# Design review: a nanobody against a thioredoxin-like protein

The target was a thioredoxin-like protein from Gammaproteobacteria.

Target sequence: MPHWQRNWHCNLHQVGRNEEALELLFGHLRKDLTAADGQTRKTFQEILAALGTGDALASKYRRQLYALLY

Starting nanobody, numbered sequentially along the chain: EVQLVESGGGLVQPGGSLRLSCAASGRTSSSLAMGWFRQAPGQEREFVALISPSGGSTDYSDSAKGRFTISRDNAKNTVYLQMNSLKPEDTGVYFCAADKNGAFIPDYWGQGTQVTVSS

Predicted complex (target, then binder):
């Protein structure tokens, strides 16, 4: 894989995919926290973990999930 | 198995300060992401602050930002919340929380410590 293509895909595409994925997954979680036998929530949390503690997108969706859980 | 024990809660006047501590113990081989939630009577549990396992990254609620500081001492497996400029709205039970997966959707909770801000 070319260096620029790998970095571009990892950074820009993954960021856009992460936001779209989080929104889609959260839409399902809002309706059913156990959707897809727990896999929806697991995938959501994996994306949050990959974004990191200080990431603004992660901060936004963590707080939304907290409101559903707590 | 992780056990979390909070301390440092109490009664304080508006404008005062408190420092909360949370000691983590039990069978764990790695540092945990840790943080604080609070709950006032009749309210849902509210996020306050979190800190990454290394201590290199933090996140705060809007109400905590600028007034509260989360920190950690990994040699002691302890996380601190320095609370300054306290307001009556900060009154509640403060829960320490921890998570192994980095998403900080807590799996472990302490029993809580009461903070009361009142004249």
């Amino acid at each position: 894989m070319p260096h620029w293509q790998r970095n571009w895909h990892c950074n820009l595409h993954q960021v856009g995919r992460n936001e779209e994925a989080l929104e889609l997954l959260f839409g399902h979680l809002r309706k059913d926290l156990t959707a897809a036998d727990g896999q929806t929530r697991k995938t959501f949390q994996e994306i949050l973990a990959a974004l990191g503690t200080g990431d603004a997108l992660a901060s936004k969706y963590r707080r939304q999930l907290y409101a559903l859980l707590y | 198995e992780v056990q979390l024990v909070e301390s440092g809660g109490g009664l304080v006047q508006p404008g005062g300060s408190l420092r909360l501590s949370c000691a983590a113990s039990g069978r764990t081989s790695s540092s945990l992401a840790m943080g604080w939630f609070r709950q006032a009577p009749g309210q849902e549990r509210e996020f306050v602050a979190l800190i990454s396992p290394s201590g290199g990254s933090t996140d705060y609620s809007d109400s905590a930002k600028g007034r509260f500081t989360i920190s950690r001492d990994n040699a002691k497996n302890t996380v601190y919340l320095q609370m300054n400029s306290l307001k009556p709205e900060d009154t509640g039970v403060y829960f320490c929380a921890a998570d192994k997966n980095g998403a900080f959707i807590p799996d472990y909770w302490g029993q809580g410590t009461q903070v009361t801000v009142s004249s």

All structures and mutation effects described here were computed predictions, not measurements.

## 1. Ser52 to His

For Ser52 to His in the binder's CDR2, the model expected binding to fall. Both side chains lay against target Thr53, so the larger imidazole ring added bulk without finding a new partner. The contacts did not otherwise explain the decline, and the starting design remained the current lead.

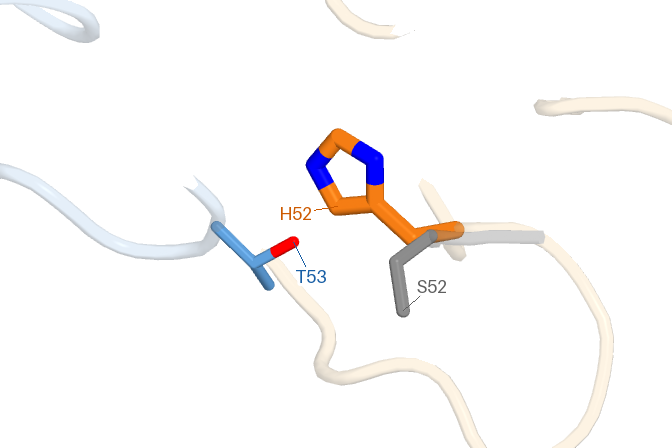
Ser52 to His beside target Thr53, with the old side chain in gray, the new one in orange and target residues in blue. Throughout, dashed lines are the polar contacts of just the one model drawn; some don't hold up in repeat predictions, and the text doesn't count them.

## 2. Gly102 to Phe

According to the structural model, Gly102 to Phe in CDR3 greatly decreased binding. The glycine had only grazed target Ala49, and the mutant could not be placed reliably on the target. The ring may have lacked room beside that helix, or may have changed the loop's shape.

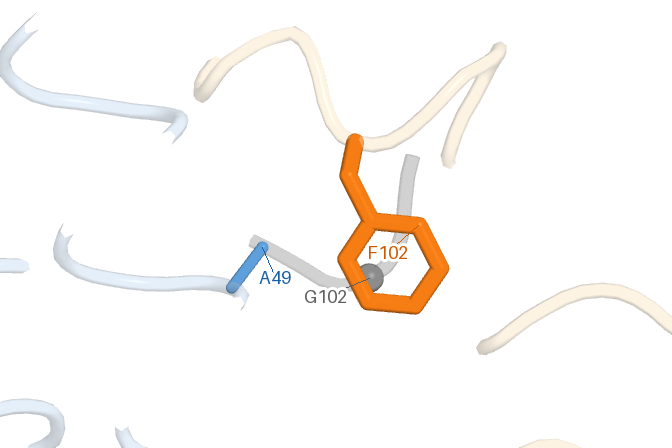
Gly102 to Phe, overlaid on the earlier design's pose, beside target Ala49.

## 3. Leu50 to Thr

As a result of Leu50 to Thr in CDR2, predicted affinity was gained. Leucine had rested against target Thr53 and Arg62, whereas threonine only brushed Thr53. A smaller, more polar side chain may have suited these polar neighbors better, despite making less contact. This design became the current lead.

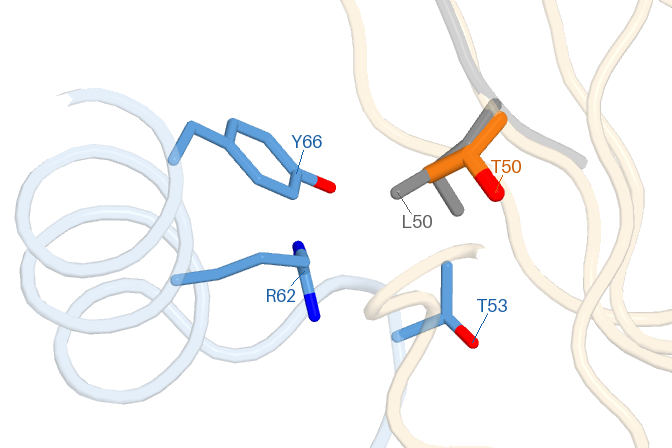
Leu50 to Thr with target Thr53, Arg62 and Tyr66.

## 4. Ser52 to Asn

For Ser52 to Asn, the model expected binding to hold. In the current lead, serine made only glancing contact with target Thr53, and asparagine, another compact polar residue, did the same. The mutation was not carried forward from this design.

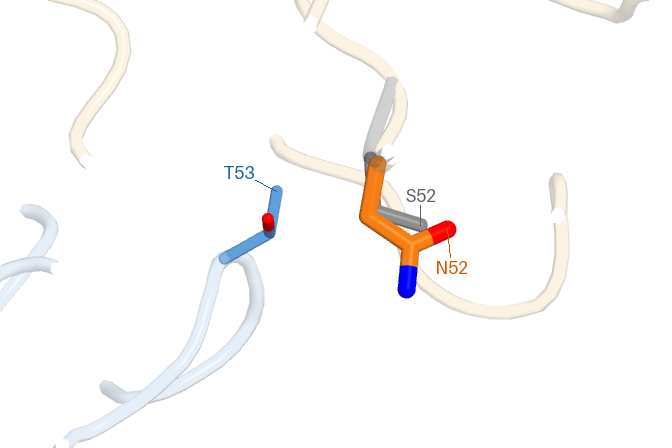
Ser52 to Asn beside target Thr53.

## 5. Asn101 to Ser

According to the structural model, Asn101 to Ser in CDR3 left binding essentially unaffected. Asparagine had skimmed target Ala49, and serine skimmed both Ala49 and Gln45. Neither engaged the helix closely, and the current lead stayed as it was.

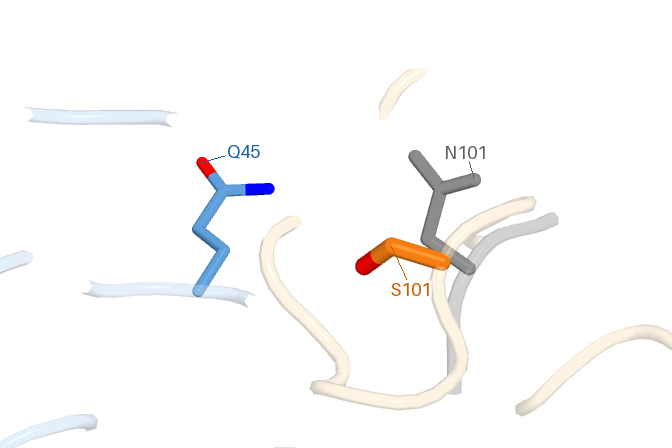
Asn101 to Ser beside target Gln45.

## 6. Asp107 to Glu

As a result of Asp107 to Glu in CDR3, predicted affinity was neither gained nor lost. Aspartate had just reached target Arg41, while glutamate had no consistent target contact. Lengthening the acidic side chain thus produced no stable salt bridge, and Asp107 was retained.

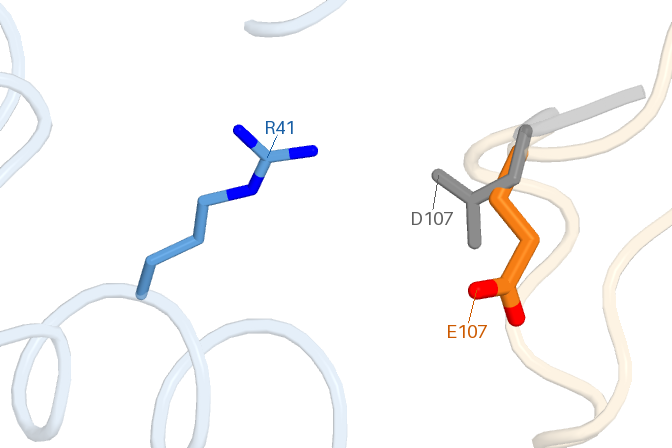
Asp107 to Glu near target Arg41.

## 7. Ile105 to Leu

For Ile105 to Leu in CDR3, the model expected binding to fall sharply. Isoleucine had nestled among target Gln45, Leu48, Arg62, Leu65 and Tyr66, and the leucine design had no dependable binding arrangement. These side chains share size and hydrophobicity but branch at different carbons, which suggested that the site depended on exact shape.

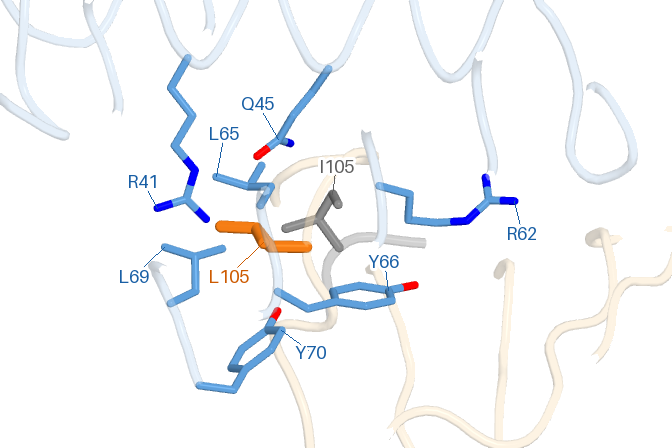
Ile105 to Leu, overlaid on the earlier pose, with target residues including Gln45, Arg62, Leu65 and Tyr66.

## 8. Ala103 to Tyr

According to the structural model, Ala103 to Tyr in CDR3 greatly decreased binding. Alanine had sat against target Gln45 and Ala49, with its backbone hydrogen-bonded to target Arg62. The mutant's position on the target was uncertain, plausibly because a space suited to a methyl group could not take an aromatic ring.

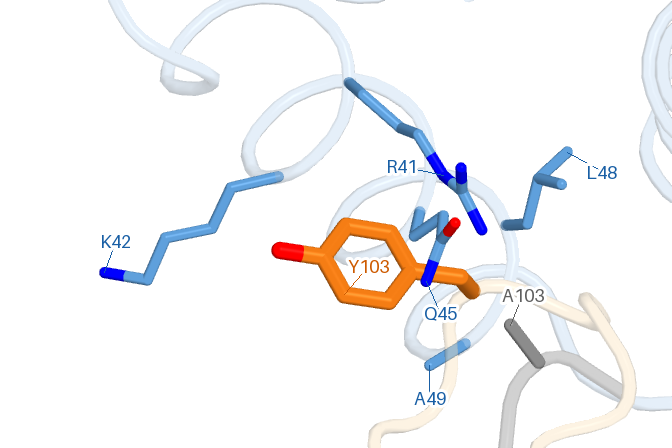
Ala103 to Tyr, overlaid on the earlier pose, with target residues including Gln45, Leu48 and Ala49.

## 9. Ser57 to Gln, Phe104 to Glu and Ile105 to Gln

As a result of Ser57 to Gln, Phe104 to Glu and Ile105 to Gln, much predicted affinity was lost. In CDR2, Ser57 had hydrogen-bonded to the backbone of target Gly54. In CDR3, Phe104 had leaned on target Arg62, and Ile105 had occupied the patch around target Leu48, Leu65 and Tyr66. No reliable complex emerged. Replacing hydrophobic CDR3 residues with polar ones was a likely cause, though the effects could not be separated.

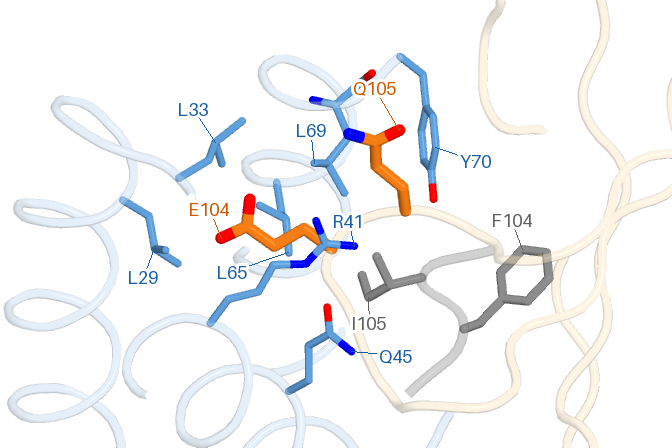
Ile105 to Gln and Phe104 to Glu, overlaid on the earlier pose, with target residues including Arg41, Gln45, Leu65 and Leu69.

## 10. Ala103 to Arg

For Ala103 to Arg, the model expected binding to fall steeply. Alanine's close fit against target Gln45 and Ala49 gave way to a poorly defined complex. Arginine is flexible and charged, yet it fared like tyrosine, pointing to size as the shared problem.

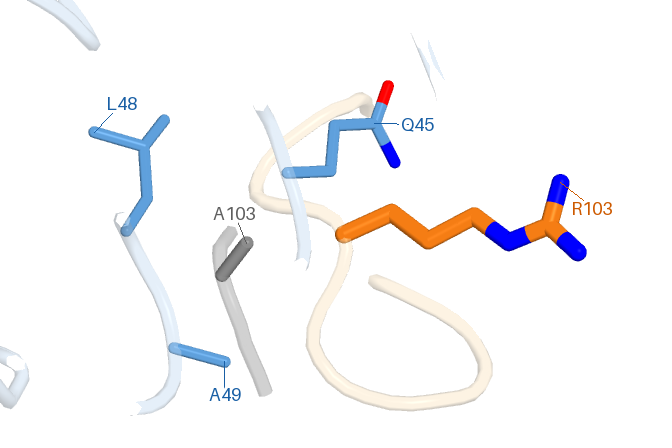
Ala103 to Arg, overlaid on the earlier pose, with target Gln45, Leu48 and Ala49.

## 11. Ser57 to Arg, Ile105 to Leu and Pro106 to Ala

According to the structural model, combining Ser57 to Arg, Ile105 to Leu and Pro106 to Ala greatly decreased binding. Pro106 in CDR3 had lain against target Tyr70 and hydrogen-bonded to it through its backbone, while binder Ser57 had bonded to target Gly54. The mutant could not be positioned with confidence. Ile105 to Leu had done similar harm alone, so this design said little about the other mutations.

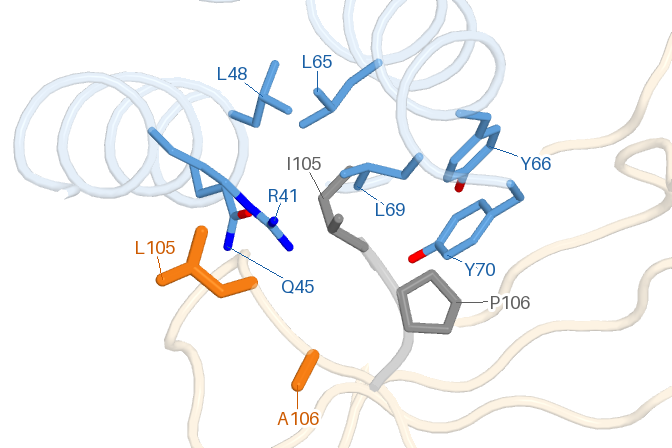
Ile105 to Leu and Pro106 to Ala, overlaid on the earlier pose, with target residues including Leu48, Leu65, Tyr66 and Tyr70.

## 12. Ala33 to Ser, Ser52 to Asn and Gly102 to Pro

As a result of Ala33 to Ser, Ser52 to Asn and Gly102 to Pro, predicted affinity was gained. Position 33 in CDR1 had no persistent target contact before or after, and position 52 still only brushed target Thr53. Proline settled against target Ala49, where glycine had merely grazed Ala49 and Thr53. Closer packing and a stiffer loop offered a plausible explanation, but no design isolated the proline. All three mutations entered the current lead.

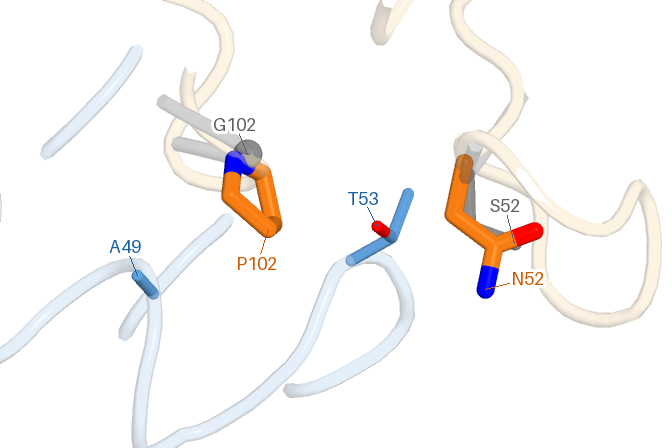
Gly102 to Pro and Ser52 to Asn with target Ala49 and Thr53.

## 13. Asp59 to Glu, Pro102 to Phe and Ala103 to Trp

For Asp59 to Glu, Pro102 to Phe and Ala103 to Trp together, the model expected binding to fall sharply. Asp59 in CDR2 had formed salt bridges with target Arg62 and Arg63, hydrogen-bonded to target Ser59 and touched target Thr53. Binder Pro102 and Ala103 had both rested on target Ala49. The new complex was too uncertain to interpret. Earlier results with bulky residues at 102 and 103 made the aromatics likely culprits, leaving the glutamate's effect unknown.

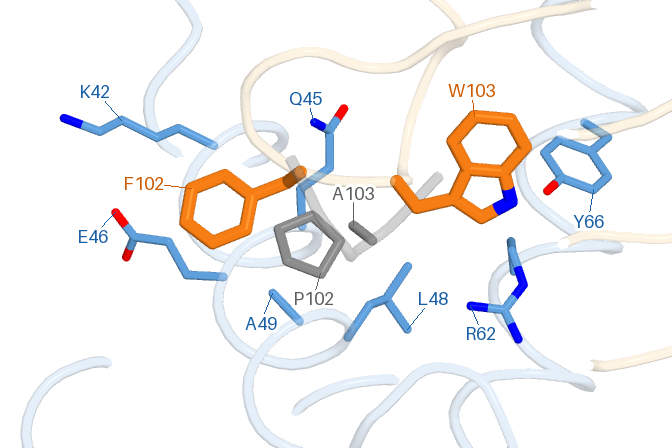
Ala103 to Trp and Pro102 to Phe, overlaid on the earlier pose, with target residues including Gln45, Leu48, Ala49 and Arg62.

## 14. Ser57 to Asp

According to the structural model, Ser57 to Asp left binding about the same. Aspartate preserved the hydrogen bond to the backbone of target Gly54 and added contact with target Thr53. This target loop appeared to accept either short polar side chain, and the current lead kept serine.

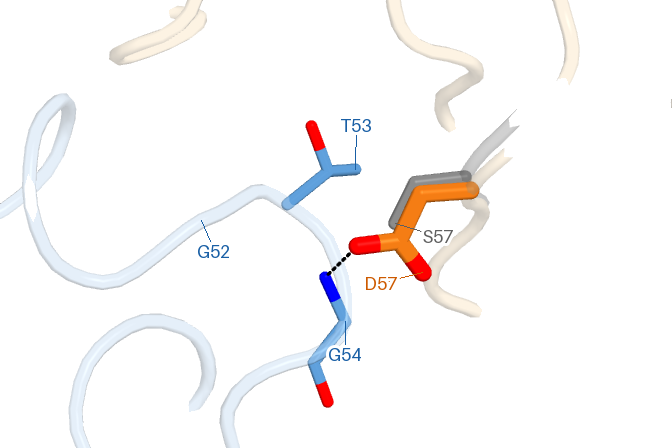
Ser57 to Asp with target Gly52, Thr53 and Gly54.

## 15. Phe104 to Gln

As a result of Phe104 to Gln, much predicted affinity was lost. Phenylalanine had lain against target Arg62, with its backbone hydrogen-bonded to target Tyr66, and the mutant found no convincing placement. Glutamine offers the same backbone groups, so the ring probably mattered, either by pairing with the arginine or by supporting the shape of CDR3.

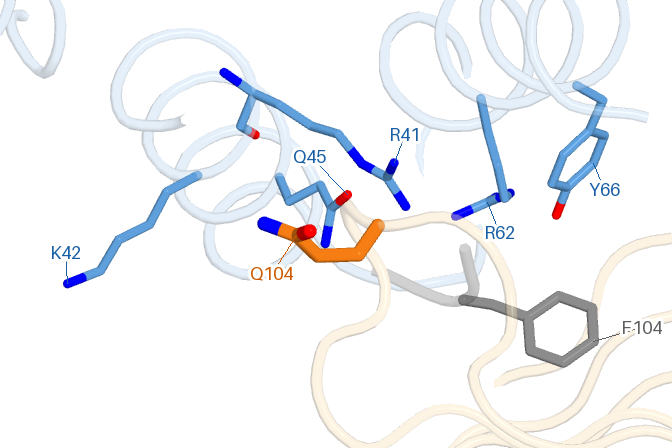
Phe104 to Gln, overlaid on the earlier pose, with target residues including Gln45, Arg62 and Tyr66.

## 16. Thr58 to Ser, Asp59 to Gly and Ala103 to Gly

For Thr58 to Ser, Asp59 to Gly and Ala103 to Gly, the model expected a large fall in binding. Thr58 in CDR2 had only skimmed target Thr53 and Gly54. The glycines, however, removed the carboxylate paired with target Arg62 and Arg63 and the methyl group facing target Gln45 and Ala49. No trustworthy arrangement remained, and either loss, or added backbone flexibility, could have been responsible.

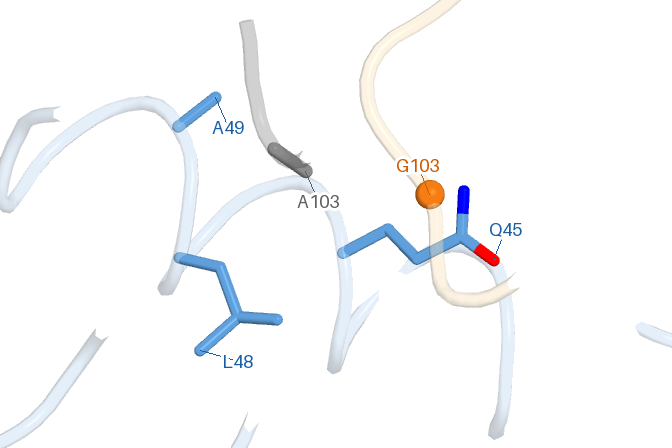
Ala103 to Gly, overlaid on the earlier pose, with target Gln45, Leu48 and Ala49.

## 17. Asn101 to Ser

According to the structural model, Asn101 to Ser increased binding when made in the current lead. Both residues made only faint contact with target Ala49, so the contacts did not explain the gain. The same mutation had been neutral in design 5, suggesting that its value depended on the intervening changes, perhaps the neighboring Pro102. This design became the current lead.

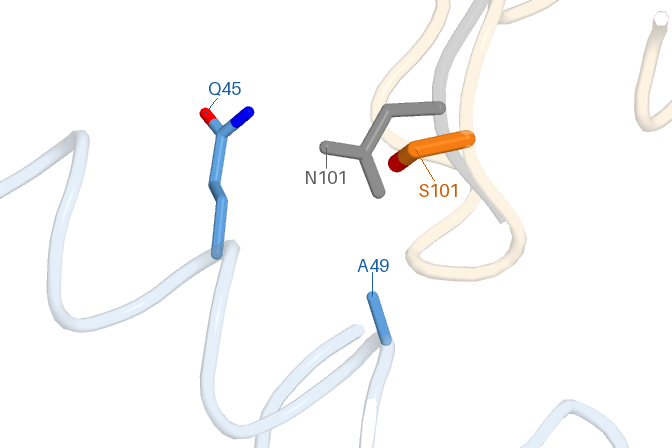
Asn101 to Ser with target Gln45 and Ala49.

## 18. Thr50 to Ile, Asn52 to Asp and Ser101 to Leu

As a result of Thr50 to Ile, Asn52 to Asp and Ser101 to Leu, a great deal of predicted affinity was lost. Isoleucine pressed against target Thr53 and Arg62, which threonine had only brushed. Position 52 still grazed target Thr53, and the light contact at position 101 moved from target Ala49 to Gln45.

Elsewhere, binder Ala103 lost its packing against target Ala49 and its backbone hydrogen bond to target Arg62, and binder Ile105 came away from target Leu48. Hydrophobic bulk at position 50, recalling the original leucine, may have displaced CDR3, but the other mutations could also have contributed. None was kept.

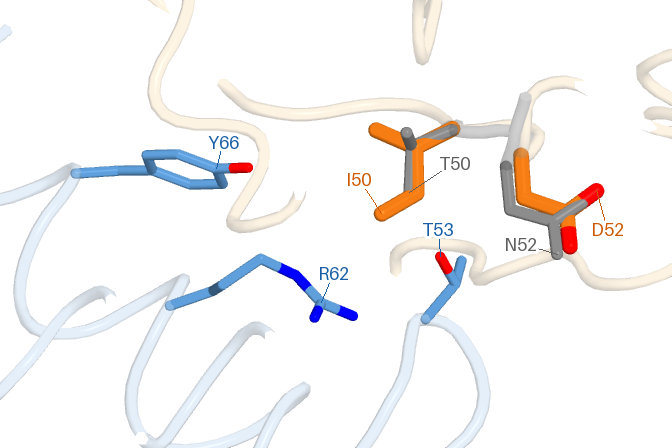
Thr50 to Ile and Asn52 to Asp with target Thr53, Arg62 and Tyr66.

## The final design and what the predictions favored

Design 17 was the best overall, with predicted binding far better than that of the starting nanobody and a confidently modelled interface. It carried Ala33 to Ser, Leu50 to Thr, Ser52 to Asn, Asn101 to Ser and Gly102 to Pro.

Final sequence: EVQLVESGGGLVQPGGSLRLSCAASGRTSSSLSMGWFRQAPGQEREFVATINPSGGSTDYSDSAKGRFTISRDNAKNTVYLQMNSLKPEDTGVYFCAADKSPAFIPDYWGQGTQVTVSS

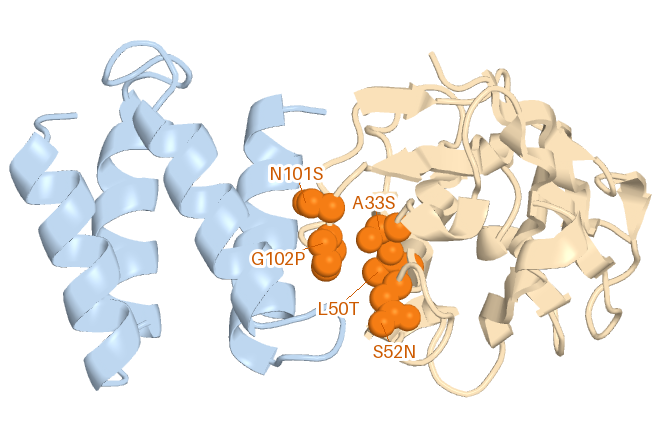
The whole final complex, with the target in pale blue, the binder in pale orange and side chains that differ from the start as orange spheres.

The predictions favored a CDR3 closely fitted to the target's helices. That meant isoleucine at binder position 105, against target Gln45, Leu48, Arg62, Leu65 and Tyr66, an aromatic phenylalanine at 104 beside target Arg62, and a small alanine at 103 facing target Gln45, Leu48 and Ala49. Proline at 102 belonged to a favorable combination, after which a small serine at 101 helped.

In CDR2, the predictions favored compact polar residues: threonine at 50, serine or asparagine at 52, and serine or aspartate at 57 to bond with the backbone of target Gly54. Binder Asp59 supplied the negative charge opposite target Arg62 and Arg63, although it was never changed alone. Binder Pro106 and the framework aromatics Phe37, Phe47, Tyr60 and Trp109 completed the interface along target Arg63, Tyr66 and Tyr70, but their individual importance went untested.

The changes to avoid, on these predictions, were bulky side chains at binder positions 102 and 103, loss of the ring at 104, histidine at 52, larger hydrophobic residues at 50, and even the conservative exchange of isoleucine for leucine at 105.